Mutating a nanobody against a bacterial metal-dependent hydrolase

The target is a bacterial metal-dependent hydrolase: MSQGHIRWLGHSFVEFTTGEGHVVLFDPWTKEDGNPGASVTLEDITRADLVLVSHDHFDHTASAVAICEKTGAMLGGAVQTMAKIGESGFDKEKIGNFGMGFLIGGGLDLDWVTVRATPAFHASDSSVAIGLIVKAPDGTTIYFGGDTGIFGDMALWARLYPLDIAILPIGGIFTMDAYQASEAVKLLQPKAVMPVHYGSFPIIAKTAEEFTKLCGEKTPGVQVIAPAVGERVELA

The starting binder is a nanobody, numbered sequentially along its chain: QLQLVESGGGLVQAGGSLRLSCTASGSSDFMGWFRQGPGKEREFVAYIAVAVDDTYYADSVKGRFTISRDNAKNTLYLQMNSLKSEDTAVYYCAAFSFFSSDFAVWGKGTRVTVSS

Co-folded model of the target and the binder:
Amino acid sequence: MSQGHIRWLGHSFVEFTTGEGHVVLFDPWTKEDGNPGASVTLEDITRADLVLVSHDHFDHTASAVAICEKTGAMLGGAVQTMAKIGESGFDKEKIGNFGMGFLIGGGLDLDWVTVRATPAFHASDSSVAIGLIVKAPDGTTIYFGGDTGIFGDMALWARLYPLDIAILPIGGIFTMDAYQASEAVKLLQPKAVMPVHYGSFPIIAKTAEEFTKLCGEKTPGVQVIAPAVGERVELA
Amino acid sequence: QLQLVESGGGLVQAGGSLRLSCTASGSSDFMGWFRQGPGKEREFVAYIAVAVDDTYYADSVKGRFTISRDNAKNTLYLQMNSLKSEDTAVYYCAAFSFFSSDFAVWGKGTRVTVSS
Repeated sequence: MSQGHIRWLGHSFVEFTTGEGHVVLFDPWTKEDGNPGASVTLEDITRADLVLVSHDHFDHTASAVAICEKTGAMLGGAVQTMAKIGESGFDKEKIGNFGMGFLIGGGLDLDWVTVRATPAFHASDSSVAIGLIVKAPDGTTIYFGGDTGIFGDMALWARLYPLDIAILPIGGIFTMDAYQASEAVKLLQPKAVMPVHYGSFPIIAKTAEEFTKLCGEKTPGVQVIAPAVGERVELA
Repeated sequence: QLQLVESGGGLVQAGGSLRLSCTASGSSDFMGWFRQGPGKEREFVAYIAVAVDDTYYADSVKGRFTISRDNAKNTLYLQMNSLKSEDTAVYYCAAFSFFSSDFAVWGKGTRVTVSS
């Protein structure tokens, strides 16, 4: 039975489609909104059920409202970031938890998915930055780190929510680099890891080669999934 | 509020060259060029990290286009060489900061037409 699939759509834009066909988008940023690594436009996105944003920086939120308005998707993220988006005119009835969003330790419980917000050590203007644990009804569990440095409590969160896949930034400078992210894999102990936040901007890592090498040395039992942008990756 | 004004567009024969300029009314951490061809979505061309001149190019223009800047004039350039008909587009200058929410500034664009 299919547990769904994941696509890396460039930078930190990730699509998770559940085994039942529900679509979760993380940190959406499309071609026409400026993502140099993007594989998709707004026109290409015909379906989304939930859009999650890890923090309010432009490269993680730029396409969120337009996608929600086009698809009817619910929006979720940190409380103050949701409040700012609602004040800009977005329909608060489309924001999870009765228009409020959530904060670290909290989340969103829908009939077809649960979301839990983790810490993320990064800047955000309107609220704290967060990571996201997403669990589908078949038990498939995804950690989307967002932009973050490494932190020890990654091990605690992974113990509470054993991970099928961890999606980690590797770009360096403003997030974990390959060295730190490969060490985070040891803390998280996922079945698989997918690097993001690389190959999209000047000054950040251009490829996943160093990350993949380090994971092979440090955590040989963890599958590294570094797909081409837009490539469909089937989940077990 | 930061304003960006592009110039230097025009009609050029295939194989020719053209230099676009973007004058900024203030500073930005990152600047870049995008383009939108007839019937197509806007696409990335090149970025520069302004302080250190580190650059990144779309595969379709790598080796043919060069992004650069002149600090004294507060101006970003795109040198376009070996132009092809598929380079025909409106070219937009853009500026943003990784560290700012809801911030991306776009110019109004300058048209480039490459005749075959």

All structures and effects on binding described here are computed predictions, not measurements.

1. The first variant changes Y to F at position 56 and S to P at position 101, and is predicted to bind worse than the starting design. Binder Y56 packs against target P202 and hydrogen-bonds to the G199 backbone, while binder S101 lies against target D56 and hydrogen-bonds to K84 and D125. Both replacements lack a hydroxyl, and proline also lacks a backbone NH. The variant cannot be placed reliably, and either mutation could be responsible. The starting design remains the incumbent.

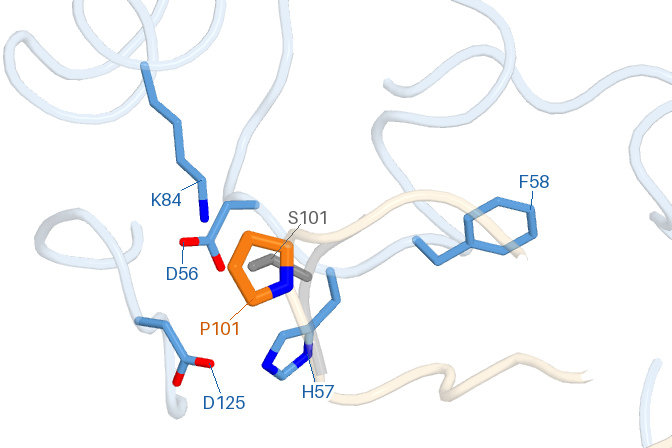
S to P at position 101, with the old side chain gray, the new one orange, and target D56, H57, F58, K84 and D125 blue. Here and below, any dashes link polar atoms that lie close in one sampled model; the text follows the consensus of the predictions, so the two can differ.

2. Changing D to S at position 54 gives worse predicted binding. Binder D54 rests against target P202, whereas the variant has no dependable docking arrangement. Serine is shorter and uncharged, so lost reach or lost charge may be the cause. The aspartate stays.

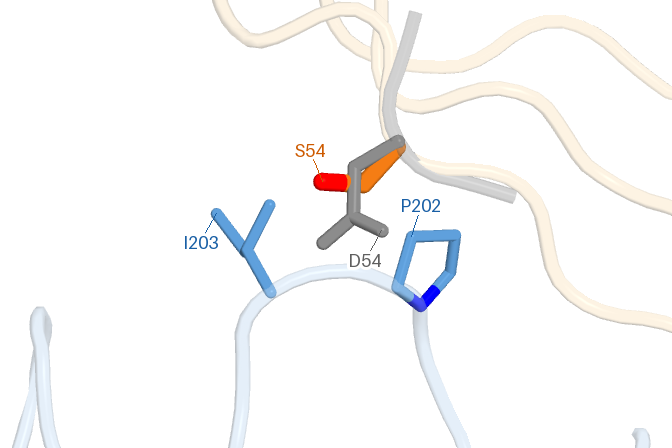
D to S at position 54, overlaid on the incumbent's pose beside target P202 and I203.

3. With F to Y at position 103, the nanobody is predicted to bind worse. Binder F103 only grazes target F58, yet adding a hydroxyl leaves the complex without a convincing model. So slight a contact does not explain the result, and the mutation is dropped.

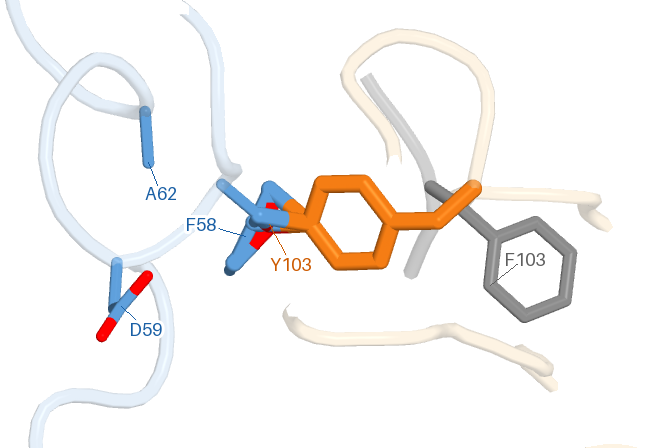
F to Y at position 103, near target F58, D59 and A62.

4. A variant with F to L at position 99 is predicted to bind better and becomes the incumbent. Both side chains pack against target F174, so this contact does not require an aromatic ring. Binder F30 now also reaches target F174, suggesting that the smaller leucine lets neighbouring hydrophobic groups settle more closely.

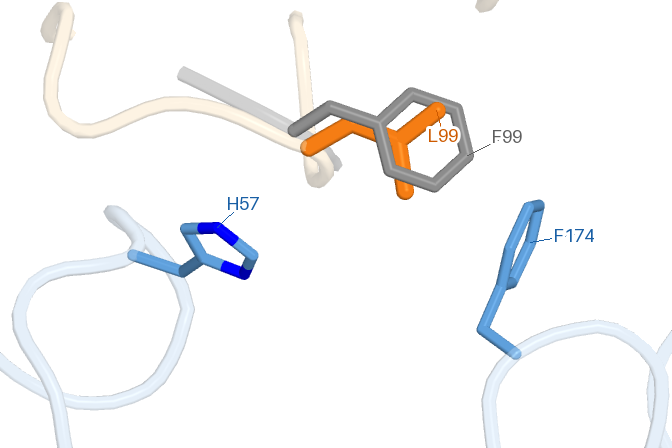
F to L at position 99, beside target H57 and F174.

5. Combining T to R at position 55 with Y to I at position 56 yields better predicted binding, and both mutations are carried forward. Binder residue 55 only brushes target P202 and K206 in either form. Binder I56 gives up the tyrosine's packing and hydrogen bond with target G199 but still covers S200, F201 and P202. A compact hydrophobic side chain may suit this loop, although this variant does not separate the two mutations.

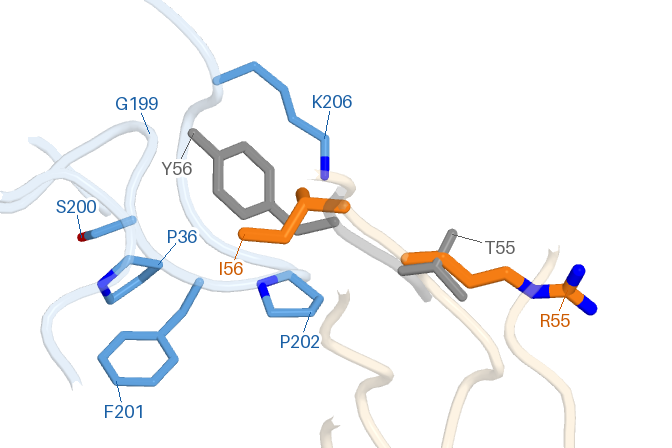
T to R at position 55 and Y to I at position 56, with target G199 to P202 and K206.

6. When S changes to G at position 97, predicted binding is far worse. Binder S97 makes only marginal contact with target F58, so lost contacts hardly explain why the variant finds no reliable placement. Glycine may loosen the binder loop that presents residues 98 to 101 to the target. The incumbent stands.

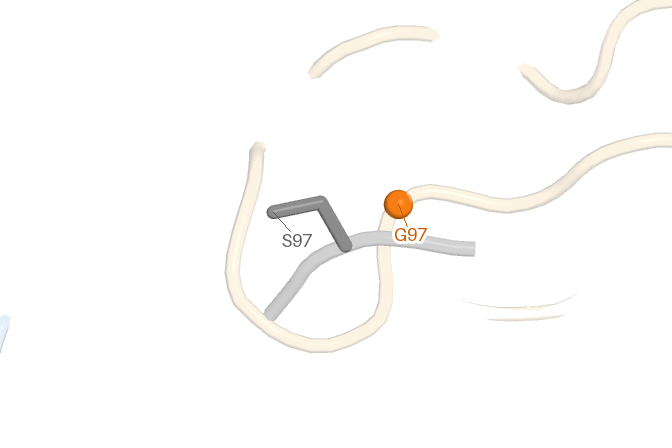
S to G at position 97, with no target residue close enough to be drawn.

7. The mutation D to E at position 102 leaves predicted binding about the same and is not adopted. Binder D102 forms a salt bridge with target K84 in the starting design, but in the incumbent it merely skims target F58. Glutamate does likewise, keeping the charge while its extra length finds no new partner.

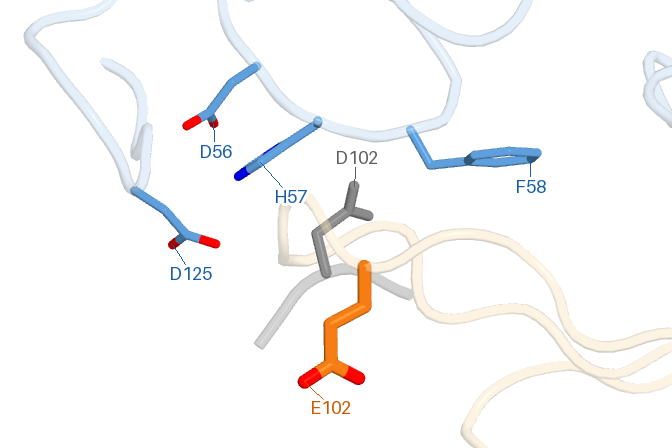
D to E at position 102, near target D56, H57, F58 and D125.

8. Changing I to Y at position 56 produces a variant predicted to bind far worse. Binder I56 packs against target S200, F201 and P202, while the tyrosine variant cannot be docked with confidence. This single mutation supports keeping isoleucine. Because tyrosine does fit in the earlier designs with binder T55, its cost may depend on having arginine next door.

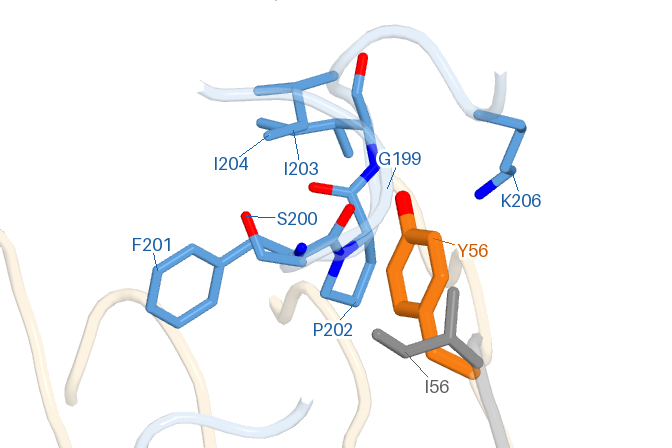
I to Y at position 56, overlaid on the incumbent's pose along target G199 to I204 and K206.

9. For Y to G at position 47, the prediction is far worse binding. Binder Y47 spans target P36, F201 and P202 and hydrogen-bonds to the G34 backbone, linking two target loops. Glycine offers neither ring nor hydroxyl, which probably explains the lack of a well-defined complex. The tyrosine is retained.

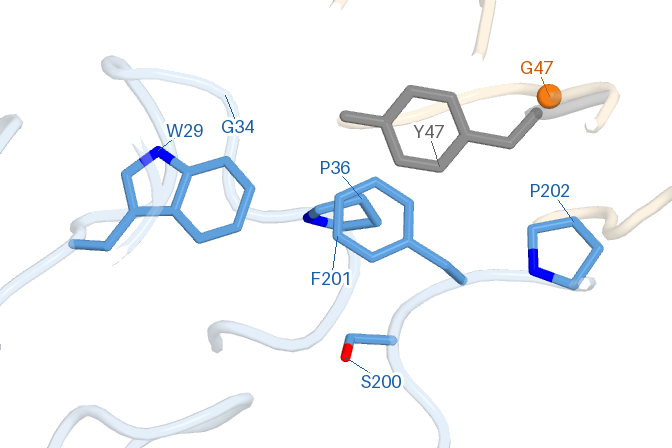
Y to G at position 47, among target G34, P36, F201 and P202.

10. A variant carrying F to Y at position 96 is predicted to bind about as well as the incumbent. Either ring packs against target F58, and the added hydroxyl gains no hydrogen bond across the interface. The shared ring appears to do the work, and phenylalanine stays.

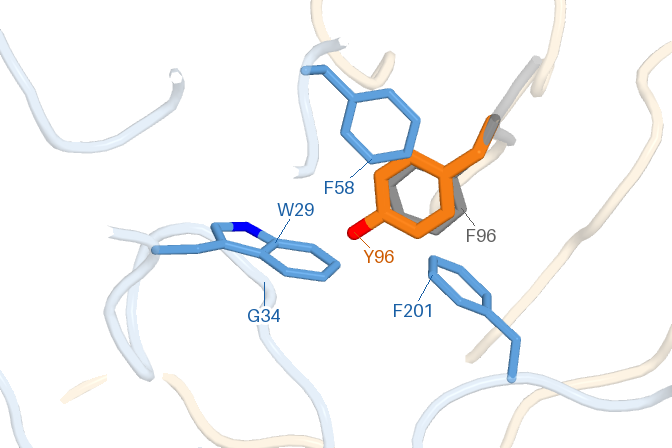
F to Y at position 96, with target W29, G34, F58 and F201.

11. Together, I to V at position 48 and D to Y at position 102 make predicted binding far worse. Binder I48 scarcely meets target P202, and binder D102 scarcely meets target F58, so these contacts do not account for the variant's uncertain placement. Valine could alter the nanobody's internal packing, or a bulky, neutral tyrosine could disturb its loop. Neither is kept.

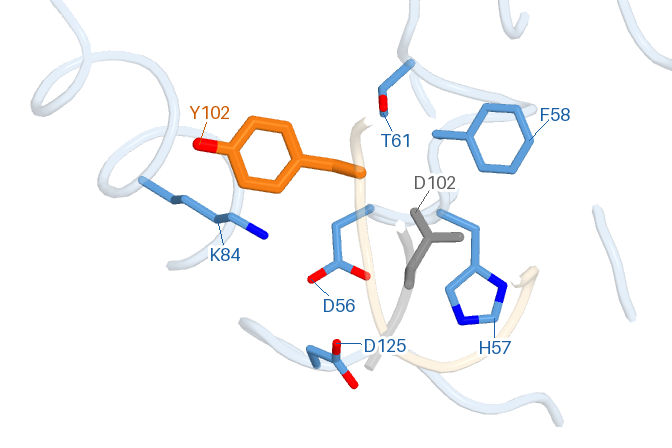
D to Y at position 102, overlaid on the incumbent's pose near target F58, K84 and D125.

12. With S to A at position 97, predicted binding is essentially unchanged, and the incumbent keeps its serine. The faint contact with target F58 gives way to no consistent contact at all. Since alanine is tolerated and glycine is not, this position seems to need the backbone restraint of a side chain more than a hydroxyl.

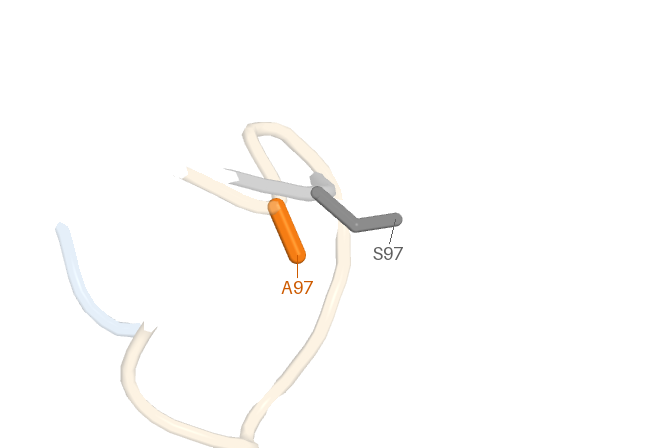
S to A at position 97, with no target residue near enough to appear.

13. The variant with D to N at position 54 and F to G at position 98 is predicted to bind far worse. In the current incumbent, binder D54 packs against target P202 and I203, hydrogen-bonds to the I203 backbone and forms a salt bridge with K206. Binder F98 lies against target D59 and F201. Asparagine removes the charge and glycine removes the ring, so either could explain why no credible complex emerges. Both are discarded.

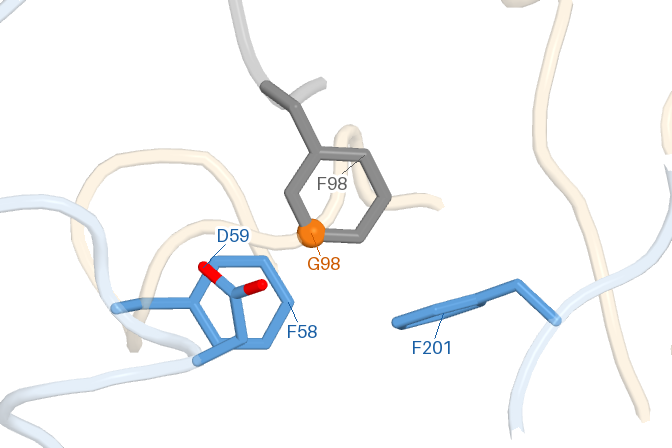
F to G at position 98, overlaid on the incumbent's pose beside target F58, D59 and F201.

14. Pairing A to S at position 49 with F to L at position 98 makes little difference to predicted binding. Binder A49 packs against target P202, whereas serine only grazes P202 and I203. Binder L98 keeps the contacts with target D59 and F201, adding F174 and a backbone hydrogen bond to H57. Leucine seems a workable substitute, though gains and losses could be cancelling. The incumbent is unchanged.

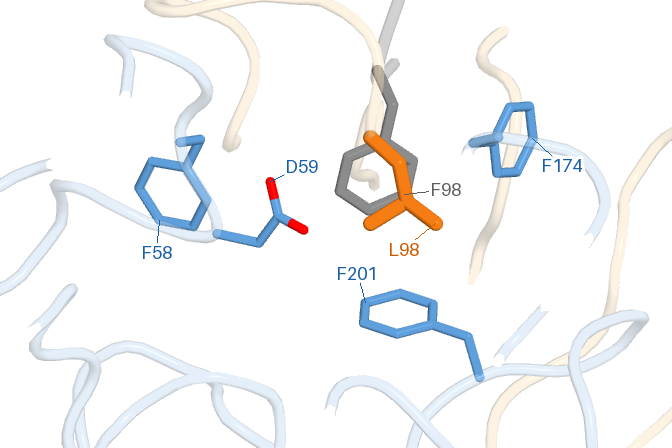
F to L at position 98, among target F58, D59, F174 and F201.

15. After R to Y at position 55 and I to V at position 56, the nanobody is predicted to bind much as before, and neither mutation is adopted. Binder residue 55 remains at the fringe of target P202 and K206. Valine loses target S200 but still meets F201 and P202, suggesting that this hydrophobic pair is the important part of the contact.

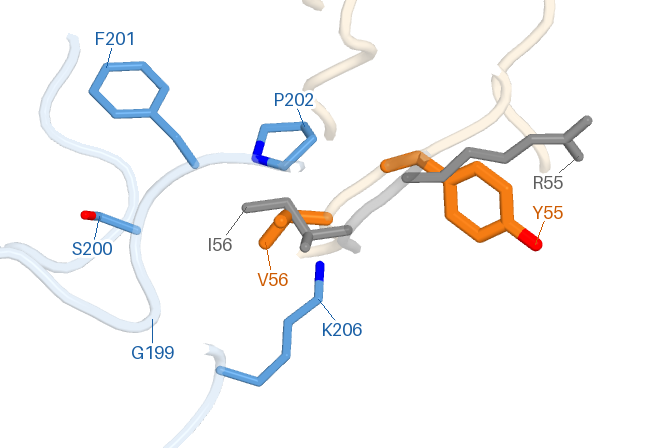
R to Y at position 55 and I to V at position 56, with target G199 to P202 and K206.

16. Changing F to P at position 103 gives a variant predicted to bind far better, and it becomes the incumbent. Proline, like phenylalanine, only brushes target F58. Elsewhere, binder F96 gains contact with target G34, and binder F30 loses contact with target P202. These small shifts do not readily explain so large an effect. Proline may hold the binder loop in a favorable shape, which neither aromatic residue would enforce.

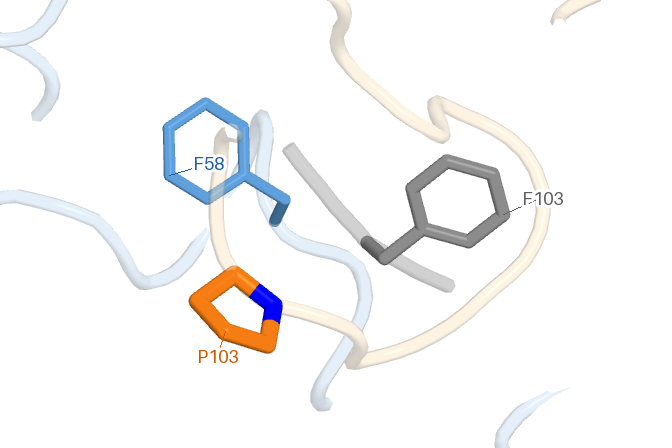
F to P at position 103, beside target F58.

The best design overall carries F to L at position 99, T to R at position 55, Y to I at position 56 and F to P at position 103. It is predicted to bind far better than the start, with a confidently modelled interface.

Its sequence is: QLQLVESGGGLVQAGGSLRLSCTASGSSDFMGWFRQGPGKEREFVAYIAVAVDDRIYADSVKGRFTISRDNAKNTLYLQMNSLKSEDTAVYYCAAFSFLSSDPAVWGKGTRVTVSS

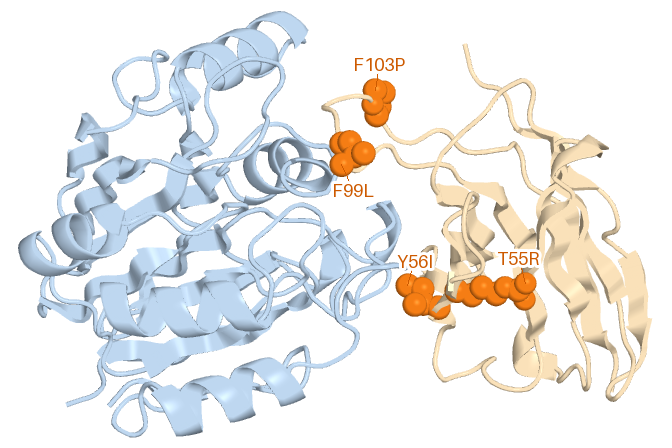
The final complex, with the target pale blue, the binder pale orange and the side chains that differ from the start as orange spheres.

The predictions favor a binder that covers target F201, P202 and I203 with hydrophobic side chains, here binder F30, Y47, A49, I56 and F98. They favor retaining the large ring at position 47 and a compact branched residue at 56. At the edge of this patch they favor aspartate at position 54, which pairs with target K206.

Around target H57 and F58, the predictions favor a well-shaped binder loop, with residues 98 to 100 making backbone hydrogen bonds and S101 bonding to target K84 and D125. This loop does best with an aromatic ring at 96, serine or alanine at 97, a sizeable hydrophobic residue at 98, leucine at 99 against target F174, and proline at 103.

The predictions argue against glycine at binder position 47 or 97, serine at 54, tyrosine at 103, and tyrosine at 56 alongside R55. Glycine at 98, proline at 101 and tyrosine at 102 are suspect, but appear only in paired mutations. Positions that hardly contact the target also deserve care, since 97 and 103 produce some of the largest predicted changes.